Side-chain swaps in an antibody Fv against the flagellar protein FliT

The starting design was an antibody Fv set against a mostly helical face of FliT from an unclassified Rheinheimera.

Target sequence: MLADQQQLQQQICQFEALLAAEQYDEACKACVEIQQHLMLFQRQGNTADVADDIRALKSFFDVKIEELKKKLHQIQITVASLDQFRSNKVSEAYQKNIF

Starting design: VH: EVQLQQSGPELVQPGASVKISCKTSGYNFIFYRMHWVKQSHGKSLEWIGGIFPLSGKTSYKQSFKDKATLTVDKSSSTAYMELNSLTSEDSAVYYCATDGFQYWGQGTLVTVSA VL: DILLTQSPAILSVSPGERVSFSCRASQSVDIYLHWFQQRINGSPRLLIEYTSNLASGIPSRFSGSGSGTDFTLTINSVESEDIADYYCQQSLESPSTFGSGTKLEIK

Modelled complex:
Amino acid sequence: MLADQQQLQQQICQFEALLAAEQYDEACKACVEIQQHLMLFQRQGNTADVADDIRALKSFFDVKIEELKKKLHQIQITVASLDQFRSNKVSEAYQKNIF
Amino acid sequence: EVQLQQSGPELVQPGASVKISCKTSGYNFIFYRMHWVKQSHGKSLEWIGGIFPLSGKTSYKQSFKDKATLTVDKSSSTAYMELNSLTSEDSAVYYCATDGFQYWGQGTLVTVSA
Amino acid sequence: DILLTQSPAILSVSPGERVSFSCRASQSVDIYLHWFQQRINGSPRLLIEYTSNLASGIPSRFSGSGSGTDFTLTINSVESEDIADYYCQQSLESPSTFGSGTKLEIK
């Protein structure tokens, strides 16, 4: 358990650094890895409690992963729109220089 | 290093309530169930219940359902157990322990005096 | 509730001897049986999890075996620091339960 806790702490620190750097695609991958680590950790308790805890963990990270995917998607839309806008401005400049 | 630091000993009168704290450090508090265990003098260990801090979901041994209340404060990584309507049978050392029982608090002695 | 019965209540051995602790469950607990050490005035310390898996930091002189209803903790060469109470615990069914304990004494 101590070795697993050290690895988890490193994964969380990396995830937080990626979020701070707004590297959302890497942050999403890191989040999936943390989820997988926590889902594989063998837990004590009755079957119902363990299942409830695993469901809560999965739900917590699924929400975070979806939020990151939405942020990444919005960034991709914005970048595509900016590229189209720059391309249109170059085309408009050519058209204006017709004369 | 993982540490579970419990609040100090309690000397209380019958009928009173007590709230024991278990402040944690060195691990990710919200991702692991916290357990509470009773040990009466010279006797074995008895599981009271557990709480999953992420969800707040609790489970209790049936005999403790009306005796103990487990809560957490996620922002301070602290677990709490409140014991109500105390009697001499509640005099014991109470432990918090992480899931898997790898890390334990130092114990909190509760003495219920007549 | 699953009752765990430990025998004997007290084991008295000389340093260097091999000692075995018995834990019997009132119904099968599969492999979900764990062992703890508790020294005087100390908190319980996890020794063995899931029947036979040595916990982190525990000396290799400790080992566990068994399955179902009959489980054994063994110290292959007892040291003076092993003076303690030893408990088994099952985690298959709620409520999790602990055995009655066996006290290890050194002659």

Binder residues are labelled VH or VL, numbered sequentially along each chain; unlabelled residues are the target's. VH F31, F52 and L54 covered a hydrophobic patch around L57 and F60. Beside it, VH R33 and K57 formed salt bridges with D53 and D52, while VL S94 hydrogen-bonded to loop residue N46.

All structures and binding effects here were computed, not measured in a lab. Each variant was built on and compared with the parent, the best design up to that point.

1. VH Y32D + VH L54E made predicted binding far weaker, and no reliable pose emerged. VH Y32 had hydrogen-bonded to Q5 and touched L38, and VH L54 had covered A56, L57 and F60. Placing carboxylates against such greasy surfaces was probably costly, since they give up water for little in return.

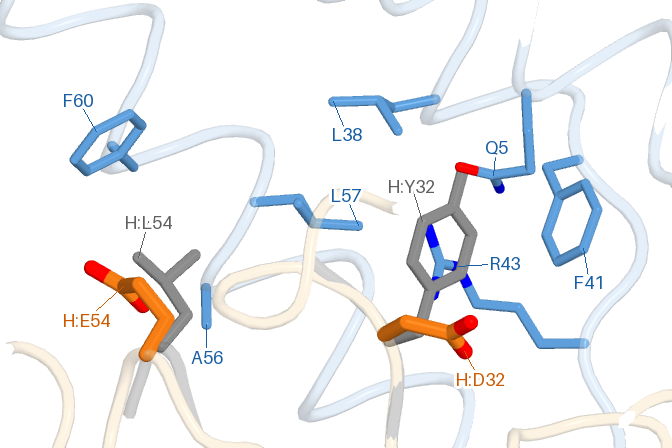
VH Y32D + VH L54E overlaid on the parent's pose near Q5, L38, L57 and F60, with old side chains gray, new ones orange and target residues blue. Throughout, dashed lines are the polar contacts of just the one model drawn; some don't hold up in repeat predictions, and the text doesn't count them.

2. Put simply, VH Y32H + VH S59H + VH D99G was predicted to stick about as well as before. VH H32 kept the Q5 hydrogen bond and packed against F41. VH H59 hydrogen-bonded to D52 instead of D49, while VH G99 gave up R43 and VH K57 lost its salt bridge. Gains and losses may have cancelled.

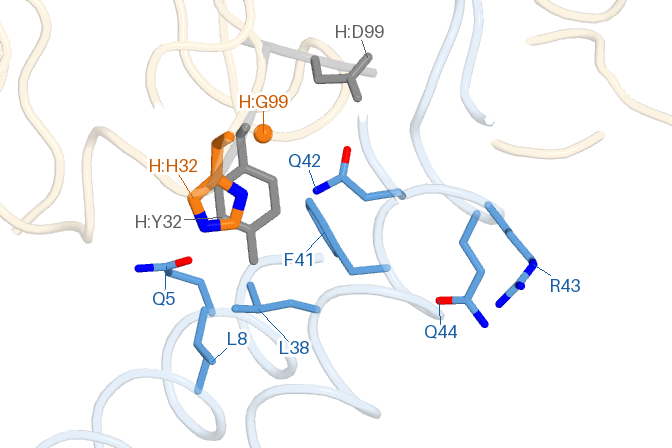
VH Y32H + VH D99G near Q5, L38, F41 and R43.

3. With VH F31L + VH Q102L + VL L92F, modelled binding came out weaker, in a different pose. VH L31 retained L57 and F60 but lost L38 and F61, suggesting leucine covered the patch less well than a ring. VH L102 lost M1, and VL F92 stayed peripheral.

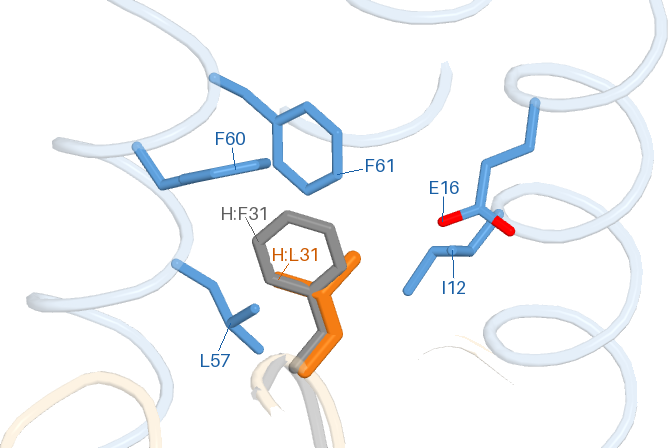
VH F31L near L57, F60 and F61, with the parent overlaid on the new pose.

4. Against the parent, VH S59F + VL S91T was predicted to bind far more weakly. The pose changed, VH F59 met D49 without a hydroxyl to hydrogen-bond with it, and VL T91 lost the serine's faint contact with Q44 and G45. Phenylalanine was probably a poor neighbour for a carboxylate.

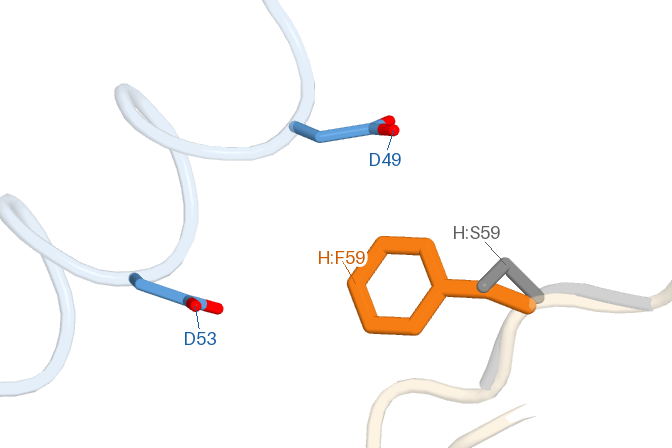
VH S59F near D49 and D53, with the parent overlaid on the new pose.

5. For VH N28T + VH G100N + VL L92G, the computed verdict was favorable, and this became the parent. Where glycine had only grazed M1, VH N100 packed against M1, F41 and Q44, with a backbone hydrogen bond to Q44. VH D99 also gained a salt bridge to R43. VH T28 loosened its contact with L8 and VL G92 made no lasting contact, so the asparagine was a plausible but unproven contributor.

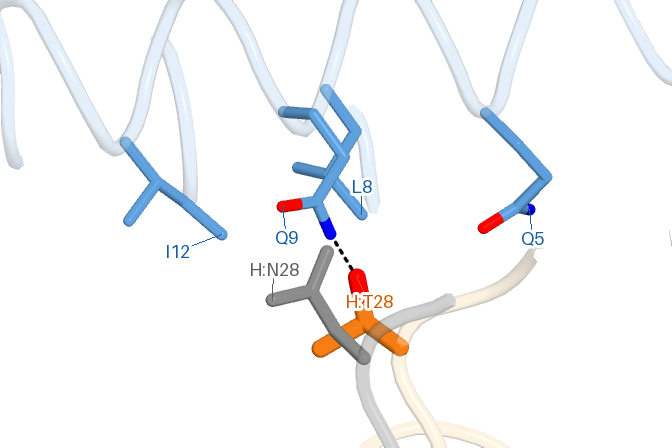
VH N28T near Q5, L8, Q9 and I12.

6. Following VH Y32N + VH N100Y + VL Y50H, the binder was expected to hold less tightly. In a shifted pose, VH N32 traded packing on L8, L38 and F41 for a Q5 hydrogen bond. VH Y100 and VL H50 moved toward the target's N-terminus, abandoning their hydrogen bonds to Q44 and R43 respectively. Losing that grip may have mattered.

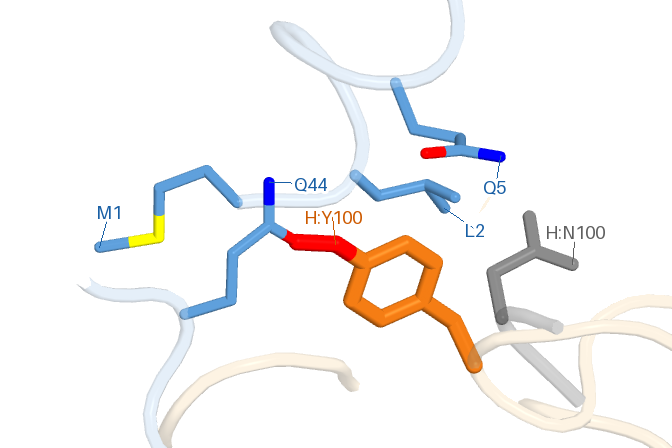
VH N100Y near M1, L2, Q5 and Q44, with the parent overlaid on the new pose.

7. VH T28K + VH Y103A left predicted binding about the same. The pose shifted, and VH K28 gained a salt bridge to E16 plus contacts with Q9 and I12. However, VH A103 lost M1, and VH F31 lost L38 and R43. The new charge pair came with no net gain.

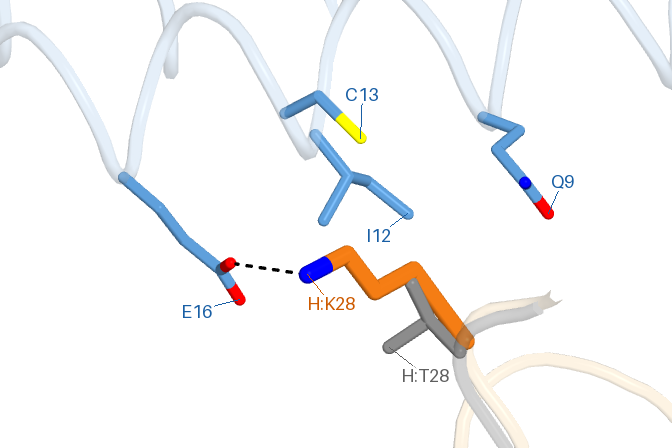
VH T28K near Q9, I12 and E16, with the parent overlaid on the new pose.

8. In short, VH R33L + VH D99E + VL P95L was predicted to stick far less tightly, with no dependable pose. Leucine could not replace the salt bridges from VH R33 to D49 and D53. VH D99 had paired with R43 but also sat near the like-charged D53, which a longer acid might have aggravated. VL P95 had made no steady contact, though it may have shaped its loop.

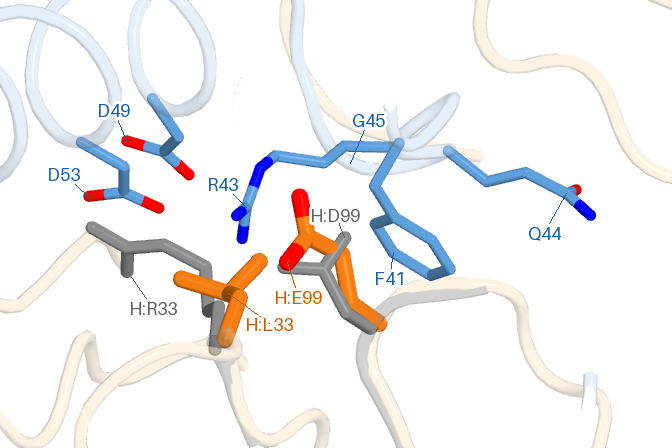
VH D99E + VH R33L overlaid on the parent's pose near R43, D49 and D53.

9. With VH D99W + VL Y50S + VL S96R, computed binding came out stronger, and all three swaps carried forward. In a shifted pose, VH W99 lay against Q5, Q6 and Q9, giving up the R43 salt bridge but removing the acid near D53. A broad indole plausibly suited those flat glutamine amides. VL S50 kept the hydrogen bond to the R43 backbone, and VL R96 added one to the Q44 backbone.

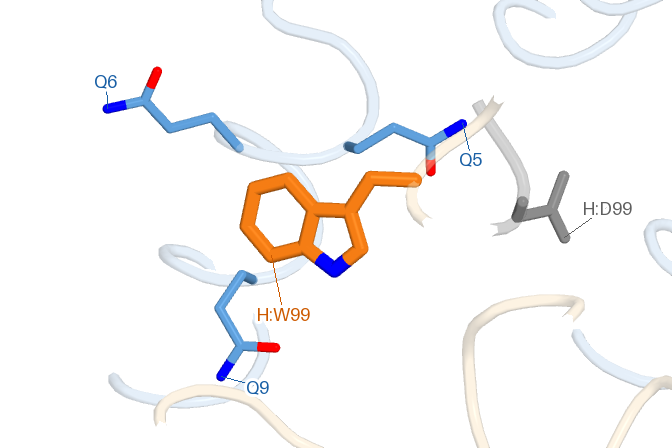
VH D99W near Q5, Q6 and Q9, with the parent overlaid on the new pose.

10. Next to the parent, VH S59G + VL S91P was a weaker predicted binder. VH G59 lost the D49 hydrogen bond, and VL P91 lost those to the backbone of Q44 and N46, as might be expected of a residue with neither hydroxyl nor backbone NH. A new salt bridge from VL R96 to D49 apparently did not compensate.

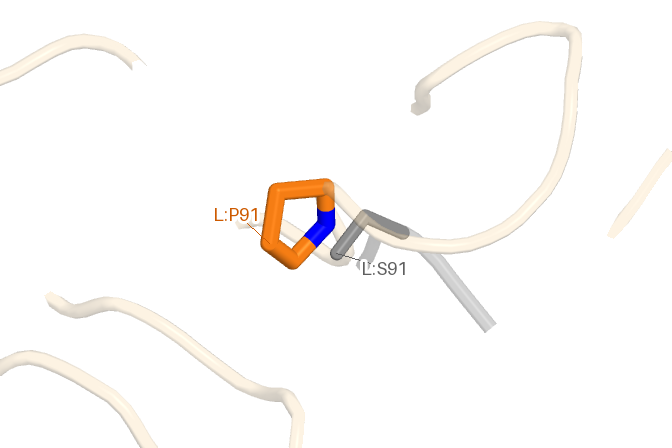
VL S91P, with the parent overlaid on the new pose and no target residue near enough to draw.

11. Looking at VL Y32R + VL S50V + VL S91D, the modelled verdict was neutral. VL R32 exchanged packing on R43, G45 and N46 for a hydrogen bond to the Q44 backbone. VL V50 moved from R43 to M1, and VL D91 lost the serine's hydrogen bonds. VL R96 paired with D49, perhaps helping to offset the losses.

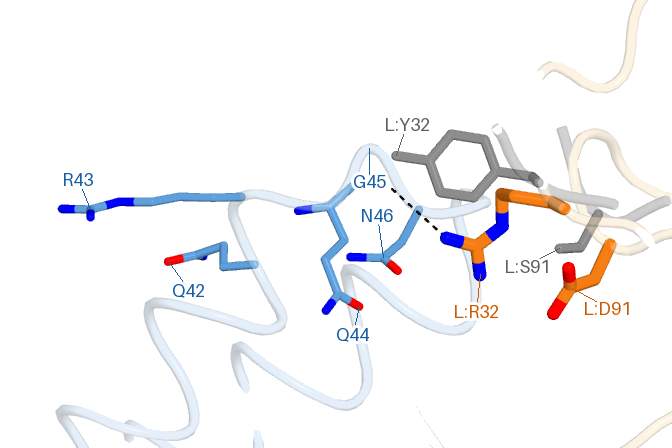
VL Y32R + VL S91D near R43, Q44, G45 and N46.

12. After VH R33V + VL Y32F + VL S94Y, the binder was expected to hold far less tightly, and could not be placed with confidence. The VL swaps altered residues that had packed against R43 and the G45 to T47 loop. Valine removed the charge that VH R33 had offered D53, a likely problem given variant 8, though neither variant isolated it.

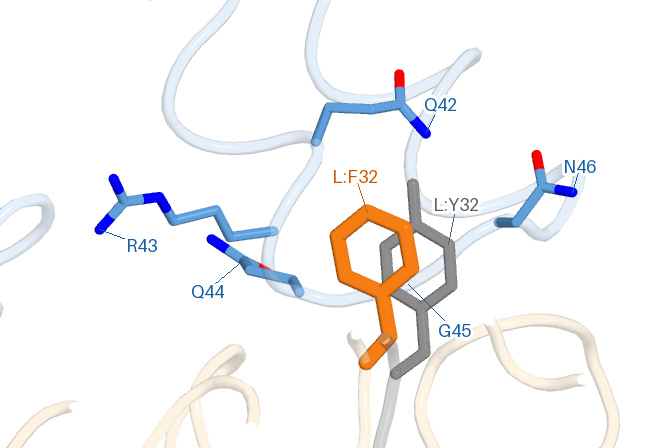
VL Y32F overlaid on the parent's pose near R43, G45 and N46.

13. VH L54Y + VH W99F + VL G92L weakened predicted binding. VH Y54 lost L57 and the smaller ring of VH F99 lost Q6, while VL L92 gained N46. Both VH sites seemed to care about shape as well as hydrophobicity.

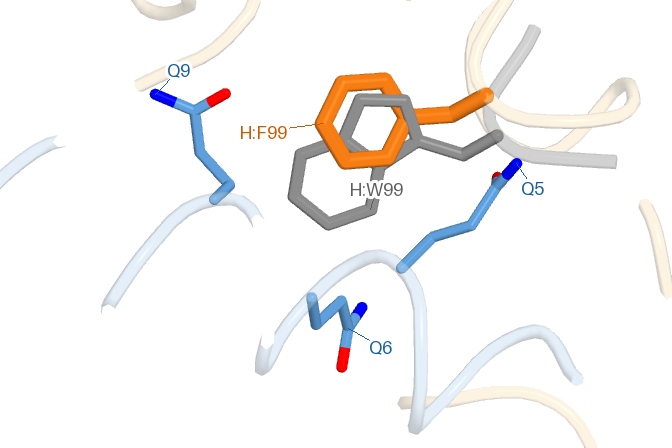
VH W99F near Q5, Q6 and Q9.

14. Put simply, VH Y32F + VL S50I was predicted to stick more tightly, and became the parent. VH F32 still packed against Q5, L8 and Q9 but lost the hydrogen bonds to Q9. VL I50 replaced a hydrogen bond to the R43 backbone with packing on that residue. Those bonds may have barely repaid the cost of shedding water, though the contacts alone did not explain the gain.

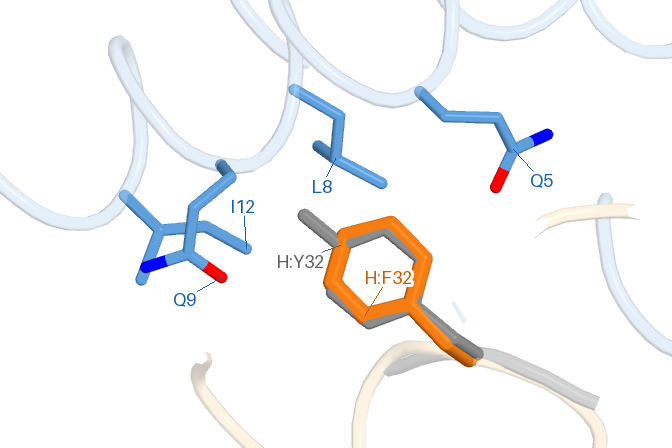
VH Y32F near Q5, L8, Q9 and I12.

15. With VH T28I + VH F31I + VL I50Y, modelled binding came out far weaker. VH I31 lost F60 and F61, VH I28 kept only its backbone hydrogen bond to Q9, and neighbouring VH F32 lost L8 and Q9. VL Y50 added contacts with M1 and Q44, apparently too little to offset the thinner VH packing.

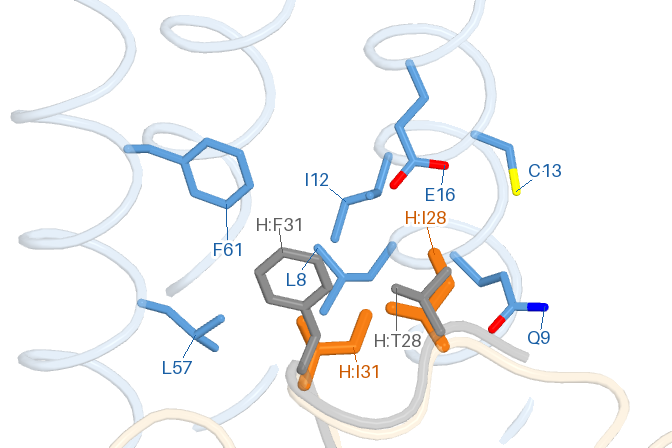
VH F31I + VH T28I near Q9, I12, L57 and F61.

16. Compared with the parent, VH Y27R + VH F52L + VL S56F was predicted to bind much more weakly. Previously marginal VH position 27 gained a salt bridge to E16, but VH L52 lost A56 and L57, VL F56 lost L2, and VH W99 slipped off Q6 and Q9. The lost packing probably outweighed the charge pair.

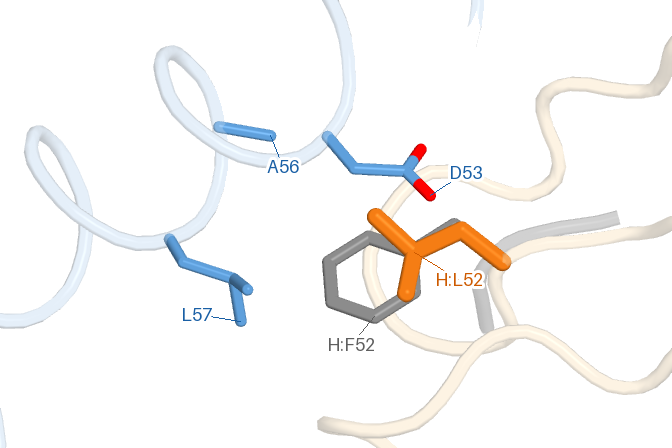
VH F52L near D53, A56 and L57.

17. For VH F32T + VL S91G + VL R96N, the computed verdict was strongly unfavorable. VH T32 only brushed Q5, VL G91 lost the hydrogen bonds to Q44 and N46, and VL N96 lost the arginine's faint contacts. The pose shifted and VH W99 left its glutamines, suggesting the smaller side chains no longer held the helix and loop in register.

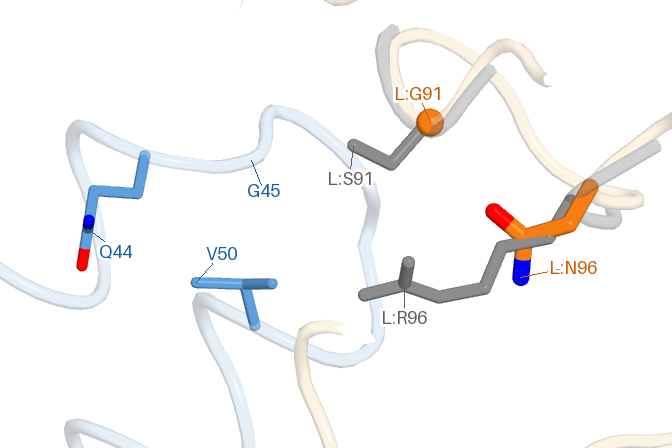
VL S91G + VL R96N near Q44, G45 and V50.

18. Following VH F32L + VH K57Y + VH S59Y, the binder was expected to hold far less tightly, and no credible pose was found. The swaps removed the ring against Q5, L8 and Q9, the charge paired with D52, and the small hydroxyl group bonded to D49. Any of these could have contributed.

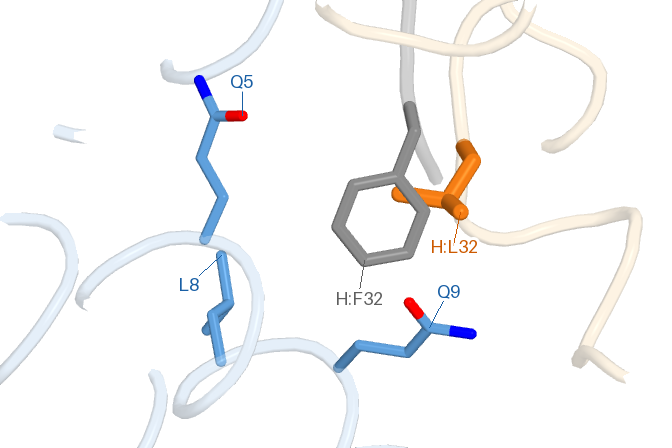
VH F32L near Q5, L8 and Q9.

The best design overall was variant 14, with a confidently modelled interface and far better predicted binding than the start. It carried VH N28T + VH Y32F + VH D99W + VH G100N + VL Y50I + VL L92G + VL S96R.

Final design: VH: EVQLQQSGPELVQPGASVKISCKTSGYTFIFFRMHWVKQSHGKSLEWIGGIFPLSGKTSYKQSFKDKATLTVDKSSSTAYMELNSLTSEDSAVYYCATWNFQYWGQGTLVTVSA VL: DILLTQSPAILSVSPGERVSFSCRASQSVDIYLHWFQQRINGSPRLLIEITSNLASGIPSRFSGSGSGTDFTLTINSVESEDIADYYCQQSGESPRTFGSGTKLEIK

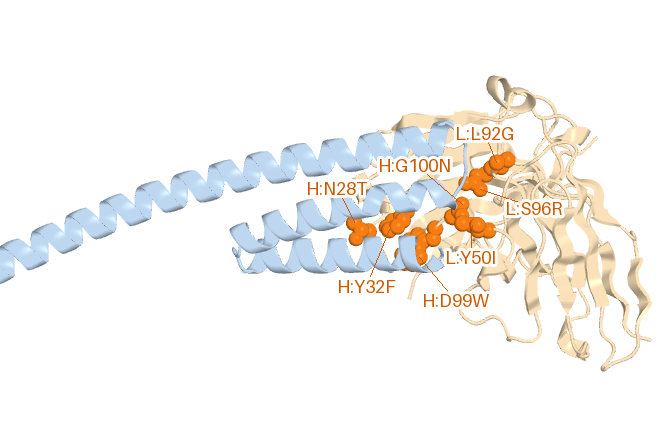
The final complex, with the target pale blue, the binder pale orange and side chains differing from the start shown as orange spheres.

Since swaps always came in groups, preferences at single positions are inferences. The predictions favored phenylalanines at VH 31 and 52 and leucine at VH 54 over the patch formed by I12, A56, L57, F60 and F61. Along the glutamine-rich first helix they favored phenylalanine at VH 32 and tryptophan at VH 99, with VH T28 hydrogen-bonding to Q9. The acidic stretch of D49, D52 and D53 suited VH R33 and K57 plus a small polar VH S59. Around R43 to T47, the favored design used VH N100 and VL Y32 and I50 for packing and VL S91 for hydrogen bonds, although VL 32, 50 and 91 tolerated one joint replacement.

The predictions argued against removing the charge at VH 33, replacing the rings at VH 31, 32 or 52 with non-aromatic residues, putting an acid on the hydrophobic patch, or placing phenylalanine or tyrosine at VH 59. Salt bridges to E16 never came with a predicted gain.